User: What surface does this nanobody cover on its target, an S24 family peptidase from Kingella?

Target, possibly a single domain: MDIDDFVFIPYYNVSLSAGYGSWVDNEHPTHALAFRLDWLQMFVSSQIEHLSVVKVSGDSMTGVLENNDTILVDHTQTEPRDSIYAIRLGNDVFVKRIQRLTNTRLQIISANTNYPPFEIDLNSTDTDFTVIGKVVWLGRLL

Starting nanobody: QVQLQESGGGLVQAGGSLRLSCAASGSTLGFTSMGWYRQAPGKQREFVAISSSERNRYAGSVKGRFTISRDNAKNTVYLQMNSLEPEDTAVYYCNVLLGLLSYWGQGTQVTVSA

Predicted complex (target, then binder):
Amino acid sequence: MDIDDFVFIPYYNVSLSAGYGSWVDNEHPTHALAFRLDWLQMFVSSQIEHLSVVKVSGDSMTGVLENNDTILVDHTQTEPRDSIYAIRLGNDVFVKRIQRLTNTRLQIISANTNYPPFEIDLNSTDTDFTVIGKVVWLGRLL
Amino acid sequence: QVQLQESGGGLVQAGGSLRLSCAASGSTLGFTSMGWYRQAPGKQREFVAISSSERNRYAGSVKGRFTISRDNAKNTVYLQMNSLEPEDTAVYYCNVLLGLLSYWGQGTQVTVSA
């Protein structure tokens, strides 16, 4: 087994939470996780340079994503569909389920029902909303 | 790593036009979003316009007057500002998102005189 069979996906120490997520401007990755290239391309994403490793923080996705879970985010998948995404609202970053209600209306859903869902209207003015990428893999320490 | 070069600011009379540019360098990967924010003296930085893979979005105060566009080959975002009003006077900042990383330019002054 050759070390060149592996790729190193950057790990970002960024808080992805339902509540007070924080986005740190000019933040750099703290380390990387190594994956076998062929496995990653076959099962996760053919565009590995667009992947990030992120730690989940908080409890808004409890039951699906737990605090301290490790996730891969695929930044090539930014079209909001019925799945789990990393999103930016203003200066805050969250991990949420998105349900597409219409071509322009999205429901943003926490798996933890103590957090009520809310809507984003993509045609509304003053909405500073961006889909950062789709959550495509989960690693969990038990 | 990513460096942003903003240009195109200046002094203009009300009703005039300016075109801002922001060239991003230091990455061969495409940016998730590129956008413009502004800050008037004594006020908080506010959203102006953003260009993402799906659509462009605008603050209500500029919709219909400002147009954001991108040249992905040059990693450059533009803001065409028409029908400028004194209330548009601010420092305009370029922001780009590369994956999880957010980068800000130094800002360019736009001054609209009555």
């Amino acid at each position: 087994m050759d070390i060149d069979d592996f790729v190193f996906i950057p790990y970002y120490n960024v808080s992805l939470s339902a509540g007070y997520g924080s986005w740190v401007d000019n933040e750099h990755p703290t380390h990387a996780l190594a994956f076998r290239l062929d496995w990653l391309q076959m099962f996760v994403s053919s565009q590995i340079e667009h992947l990030s490793v992120v730690k989940v923080s908080g409890d808004s996705m409890t039951g699906v994503l737990e605090n301290n879970d490790t996730i891969l985010v695929d930044h090539t998948q930014t079209e909001p569909r019925d799945s789990i995404y990393a999103i930016r609202l203003g200066n805050d970053v969250f991990v949420k389920r998105i349900q597409r209600l219409t071509n322009t209306r999205l429901q943003i859903i926490s798996a933890n029902t103590n957090y009520p869902p809310f809507e984003i209207d993509l045609n509304s003015t003053d909405t500073d909303f961006t889909v950062i990428g789709k959550v495509v893999w989960l690693g969990r320490l038990l | 790593q990513v460096q942003l070069q903003e240009s195109g600011g200046g002094l203009v009379q009300a009703g005039g036009s300016l075109r801002l540019s922001c060239a991003a360098s230091g990455s061969t990967l495409g940016f998730t979003s590129m956008g413009w924010y502004r800050q008037a003296p004594g006020k908080q930085r506010e959203f102006v316009a953003i260009s993402s893979s799906e659509r462009n979005r605008y603050a209500g105060s500029v919709k219909g007057r400002f147009t954001i566009s991108r040249d992905n080959a040059k990693n450059t975002v533009y803001l065409q500002m028409n029908s400028l009003e004194p209330e548009d006077t601010a420092v305009y900042y370029c922001n780009v998102l590369l994956g999880l990383l957010s980068y800000w330019g130094q800002g360019t002054q736009v001054t609209v005189s009555a």

Expert: It covers several strands and their neighboring loops. CDR3 lies against the target's Tyr12, Trp23, Val54, His75 and Ile132, and CDR1 meets target Glu49 and His50. CDR2 and nearby framework residues follow the target loop from Leu122 to Asp128. Numbering is sequential along each chain and follows no antibody scheme. All structures and binding effects here are computed, with no experimental test.

User: What happens with S53R and R57K together in CDR2?

Expert: The predicted effect is strongly negative, so the starting design stays as the parent, the best design so far. Its Ser53 hydrogen-bonds to target Thr78, and its Arg57 to the backbone of target Phe129. The mutant cannot be placed reliably. Both bonds may be disturbed, but neither mutation can be singled out.

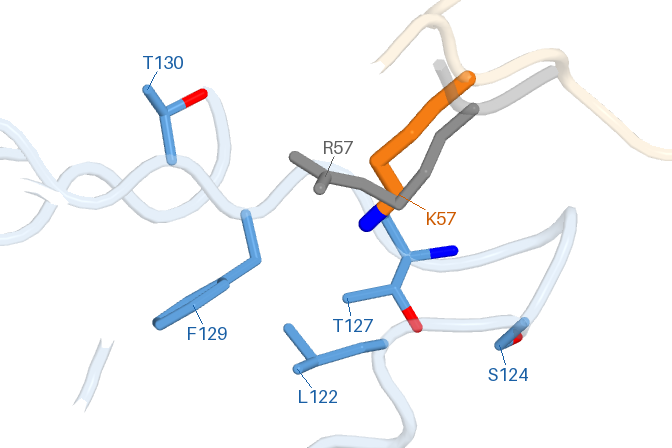
R57K near target Leu122, Thr127 and Phe129, with the old side chain gray, the new one orange and target residues blue. The close-ups each come from a single predicted structure, whose polar contacts are dashed; the text follows the consensus of the predictions, so the two can differ.

User: How about L97F in CDR3?

Expert: It has a strongly negative predicted effect and is dropped. The parent's Leu97 only grazes target Arg88, Thr130 and Ile132. There may be too little room for a rigid aromatic ring, though the mutant gives no dependable structure to show this.

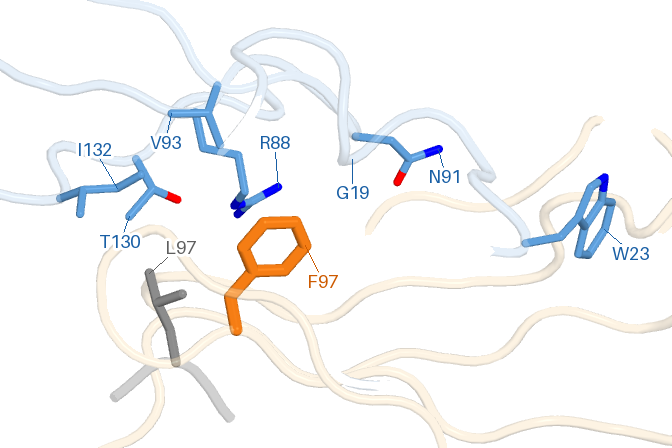
L97F beside target Trp23, Arg88, Thr130 and Ile132.

User: And S53D in CDR2 with L100A in CDR3?

Expert: The prediction is strongly negative, and the parent stays. Its Leu100 rests against target Tyr12, Val54, His75 and Ile132, and alanine would probably give up much of that largely hydrophobic contact. Aspartate could also upset Ser53's bond to target Thr78. With the mutant's placement uncertain, either or both may be responsible.

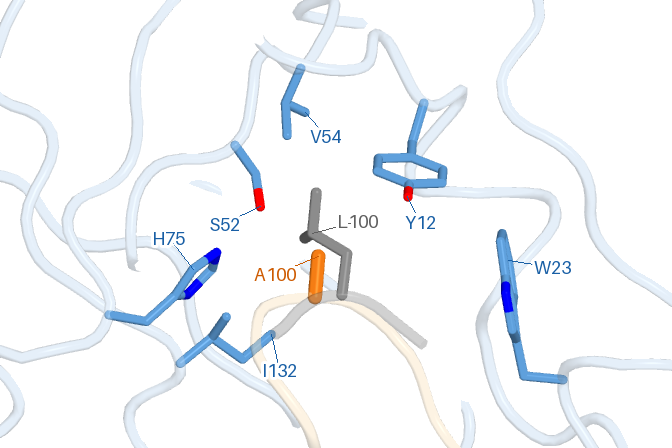
L100A among target Tyr12, Val54, His75 and Ile132.

User: What does L101M in CDR3 do?

Expert: Its predicted effect is neutral, so leucine remains. Leu101 lies against target Tyr12 and Glu27. Methionine keeps these contacts and also reaches target Asn26 and His28. Another nonpolar side chain seems acceptable, but touching more of this polar loop brings no evident benefit.

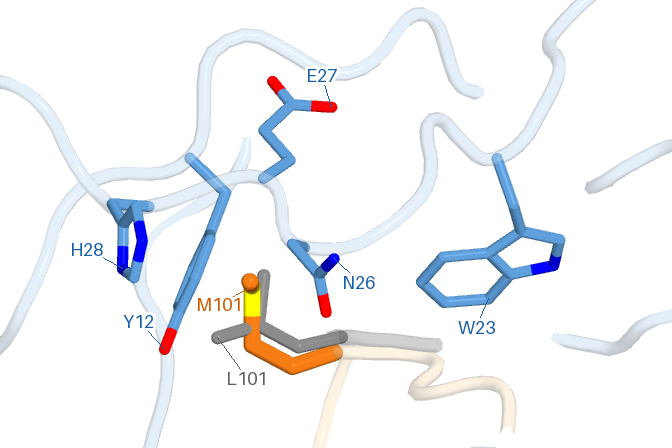
L101M with target Tyr12, Asn26, Glu27 and His28.

User: What if CDR3 takes L101Q and S102P?

Expert: Together they have a strongly negative predicted effect, and neither is kept. In the parent, Ser102 touches target Trp23 and forms a backbone-to-backbone hydrogen bond with target Asn26. No trustworthy arrangement emerges for the mutant. Proline restricts the backbone and lacks an amide hydrogen, so it might disrupt that pairing, while glutamine might suit target Tyr12 less well than leucine does.

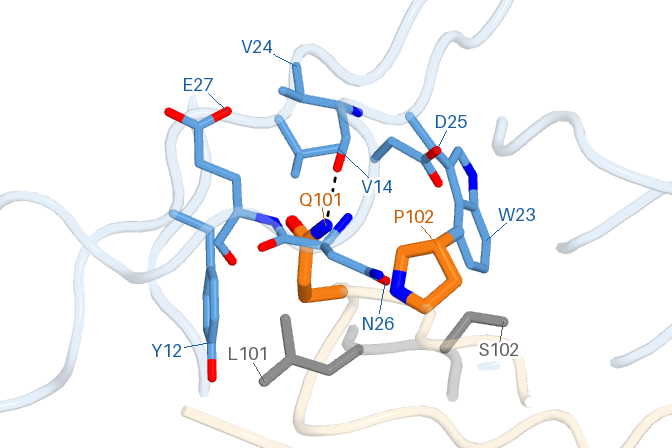
L101Q and S102P near target Tyr12, Trp23, Asn26 and Glu27.

User: And L101D with S102A at the same positions?

Expert: Strongly negative in the prediction, leaving the parent unchanged. The new contacts are too uncertain to describe. Aspartate would put a negative charge where Leu101 meets target Glu27, so repulsion is plausible. Alanine can still form backbone bonds, but losing the serine hydroxyl may matter too.

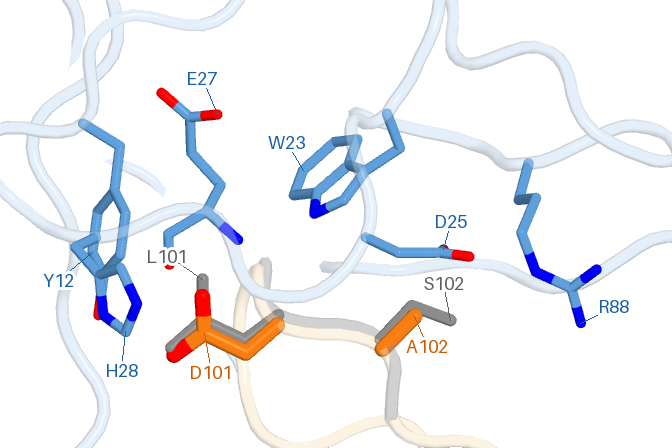
L101D and S102A near target Tyr12, Trp23, Asp25 and Glu27.

User: How does R55S in CDR2 fare?

Expert: The predicted effect is positive, and this mutant becomes the parent. Arg55 lies against target Leu122 and hydrogen-bonds to target Asn123, whereas serine only brushes Leu122. Meanwhile, the nanobody's Arg57 gains contact with that leucine. The smaller residue may let Arg57 settle against the target loop.

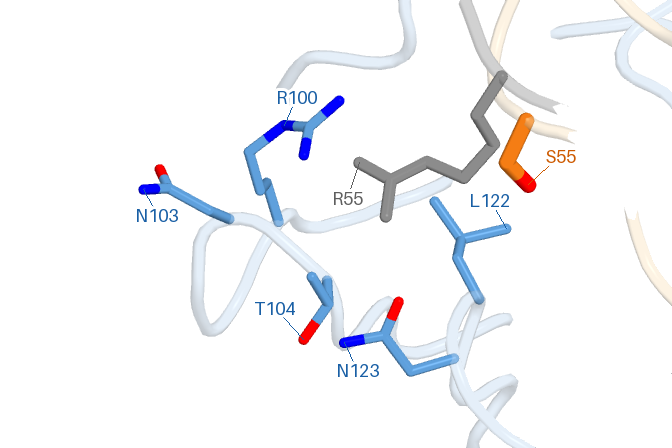
R55S beside target Leu122 and Asn123.

User: What about R57W, also in CDR2?

Expert: A large negative effect is predicted, so arginine stays. In the parent it lies along target Leu122 and Thr127 and hydrogen-bonds to the target backbone at Thr127 and Phe129. The mutant has no reliable docking position. Tryptophan probably cannot reproduce the way arginine's flexible chain brings hydrogen-bond donors to backbone carbonyls.

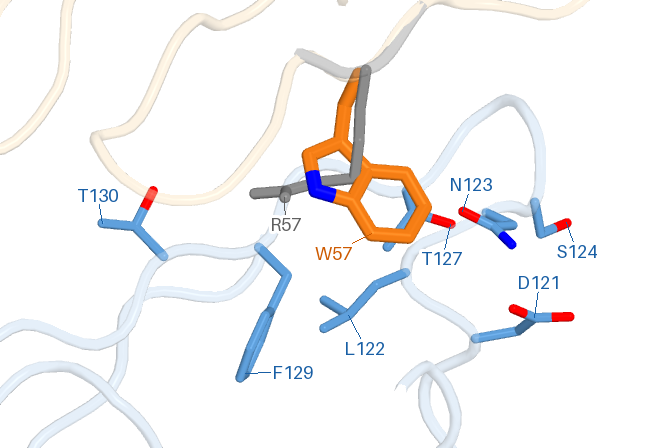
R57W overlaid on the parent's pose, near target Leu122, Thr127 and Phe129.

User: What comes of G99K in CDR3?

Expert: The predicted effect is neutral, and the parent keeps glycine. Gly99 scarcely meets target His75 and Ile132. Lysine lies against target His50 and His75 and hydrogen-bonds to the target backbone at Glu49 and Leu51. The cost of ordering a long, charged side chain and stripping its water may offset those gains.

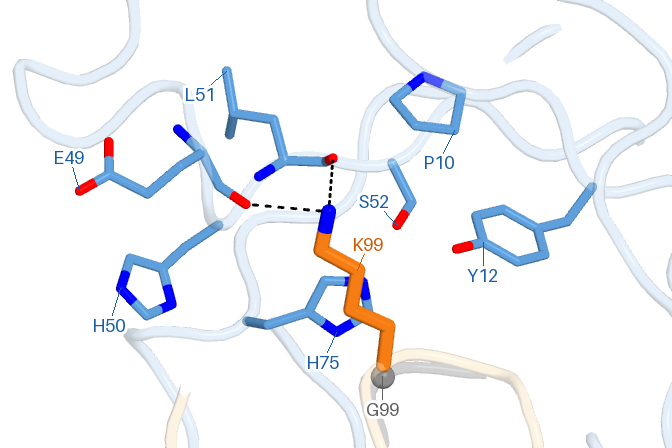
G99K with target Glu49, His50, Leu51 and His75.

User: And the CDR3 pair L97I and L100I?

Expert: This mutant's predicted effect is negative, and it is set aside. Position 97 touches target Arg88 and Thr130 either way. Position 100 keeps target Tyr12 and Val54 but trades Ile132 for His75. Isoleucine branches closer to the backbone than leucine, so shape may be the difficulty at either position.

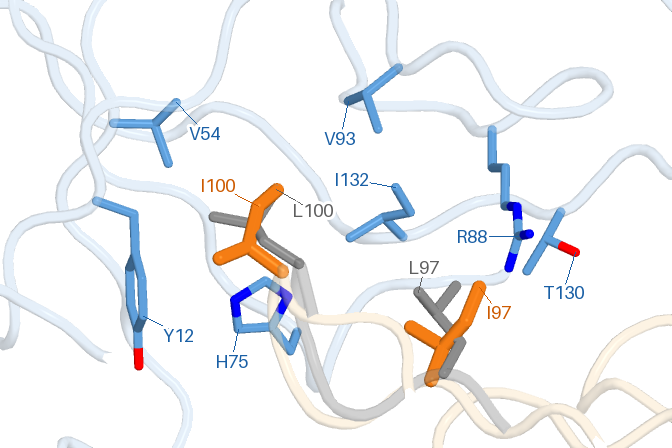
L97I and L100I among target Tyr12, Val54, His75, Arg88 and Thr130.

User: How do I50T in CDR2 and L100M in CDR3 compare with the parent?

Expert: They come out neutral in the prediction and are not carried forward. Position 50 makes only glancing contact as either residue. Met100 keeps target Val54, exchanging Tyr12 and Ile132 for Val73 and His75. Elsewhere, the nanobody's Gln1 gains a hydrogen bond to target His28 and its Arg57 one to the backbone of target Ser124, while its Phe47 and Arg57 lose some packing. These shifts may roughly cancel.

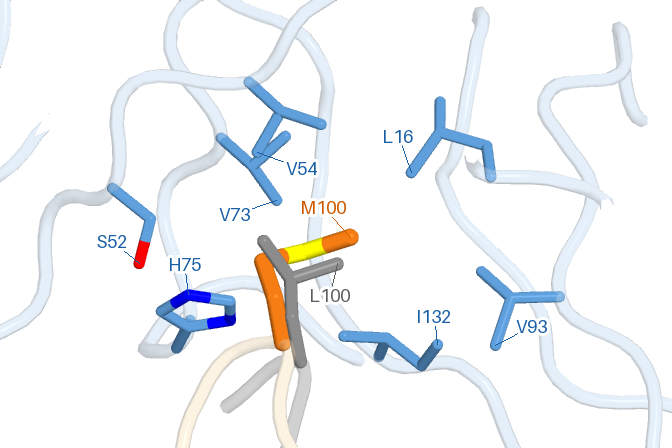
L100M among target Val54, Val73, His75 and Ile132.

User: What does L100F do?

Expert: Its predicted effect is strongly positive, making this mutant, with R55S retained, the new parent. Leu100 contacts target Tyr12, Val54 and Ile132. Phenylalanine loses Tyr12 in this structure but keeps the others and adds target Val14, Leu16, Ser52, Val73, His75, Ala86 and Val93. The broad ring appears to fill a mostly hydrophobic pocket that leucine only partly occupies. The nanobody's Gln1 also gains a hydrogen bond to target His28.

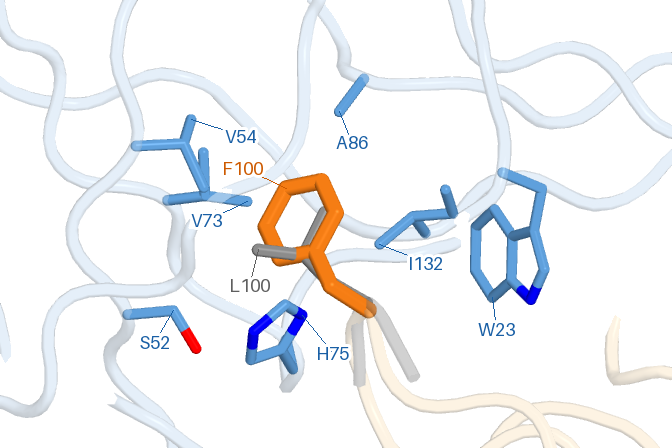
L100F among target Val54, Val73, His75, Ala86 and Ile132.

User: What about S53Y in CDR2?

Expert: Here the predicted effect is negative, so serine stays. Tyrosine exchanges the hydrogen bond with target Thr78 for one with target His50, and leans on His50 and Thr76. The nanobody's Leu29 loses contact with that histidine, its Phe47 with target Thr127, and its Gln1 with target His28. The bulky ring may nudge the nanobody out of its earlier fit.

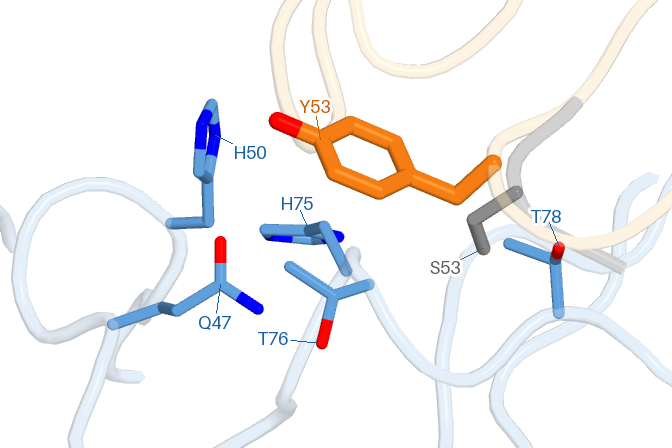
S53Y with the parent overlaid on the mutant's pose, near target His50, Thr76 and Thr78.

User: How does L29V in CDR1 turn out?

Expert: Neutral, according to the prediction, and the parent is retained. Valine touches target Glu49 and His50 just as leucine does, and the nanobody's Phe100 picks up target Tyr12. Leucine's extra length seems unnecessary here.

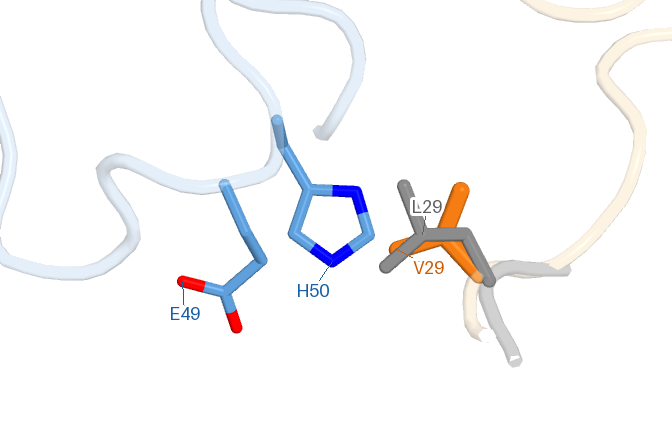
L29V beside target Glu49 and His50.

User: And Y103A in CDR3?

Expert: The predicted effect is neutral, and the mutation is not adopted. Tyr103 only skims target Asn26, and alanine makes no consistent contact, suggesting that the ring contributes little. The nanobody's Phe100 gains target Tyr12, while its Leu101 loses target Tyr12 and Glu27 and its Gln1 loses target His28, with no evident net cost.

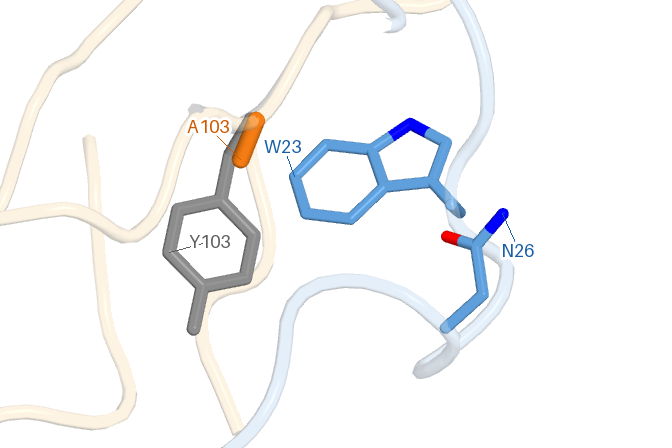
Y103A near target Trp23 and Asn26.

User: What happens with T32I in CDR1 and G99K in CDR3?

Expert: The pair has a positive predicted effect, and both mutations are kept. Thr32 lightly touches target Thr130, Val131 and Ile132, whereas isoleucine sits against target His75 and Ile132, plausibly extending the nonpolar contact around the nanobody's Phe100. Lys99 replaces glycine's faint contacts with packing against target Tyr12, His50 and His75, plus hydrogen bonds to the target backbone at Glu49 and Leu51. Phe100 also gains target Tyr12. G99K alone is neutral on an earlier parent, which hints at a role for T32I, but no mutant isolates it.

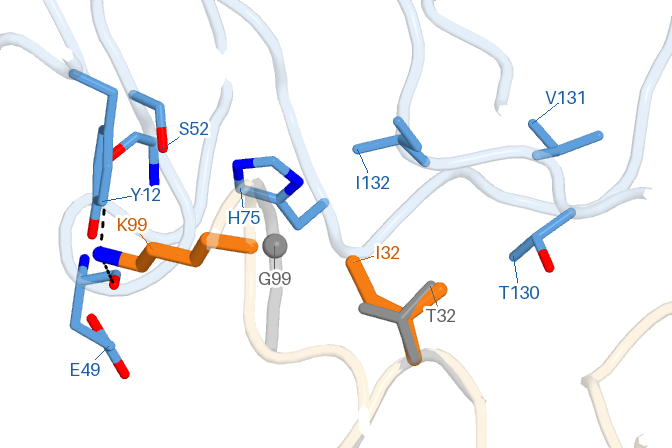
T32I and G99K with target Tyr12, Glu49, Leu51, His75 and Ile132.

User: Which design is best overall?

Expert: The nanobody carrying T32I, R55S, G99K and L100F. Its interface is modeled with confidence, and the predicted effect relative to the start is strongly positive.

Its sequence: QVQLQESGGGLVQAGGSLRLSCAASGSTLGFISMGWYRQAPGKQREFVAISSSESNRYAGSVKGRFTISRDNAKNTVYLQMNSLEPEDTAVYYCNVLLKFLSYWGQGTQVTVSA

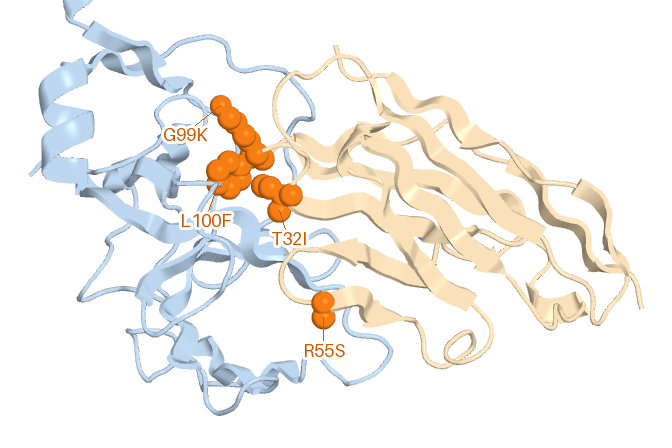
The whole complex, with the target pale blue, the nanobody pale orange and the side chains of T32I, R55S, G99K and L100F as orange spheres.

User: So what does this target want from a binder?

Expert: Above all, the predictions favor phenylalanine at nanobody position 100, in the pocket lined by target Val54, Val73, Ala86, Val93 and Ile132. Beside it, they favor the combination of nonpolar Ile32 and Lys99, which is long enough to reach the target backbone.

In CDR2 they favor small serines at 53 and 55, with Arg57 bonding to the target backbone at Thr127 and Phe129. The nanobody's Tyr37, Phe47, Tyr58 and Gly60 also hold the target loop around Asp126 and Asp128, though no mutant tests them. Valine at 29, methionine at 101 and alanine at 103 are each tolerated.

The predictions disfavor the aromatic replacements S53Y, R57W and L97F, so a ring seems useful only where a pocket can receive it. They also argue against charged residues at 53, lysine at 57, isoleucine at 97, alanine or isoleucine at 100, and changing 101 to glutamine or aspartate alongside a replacement at 102, although that evidence comes only from paired mutations.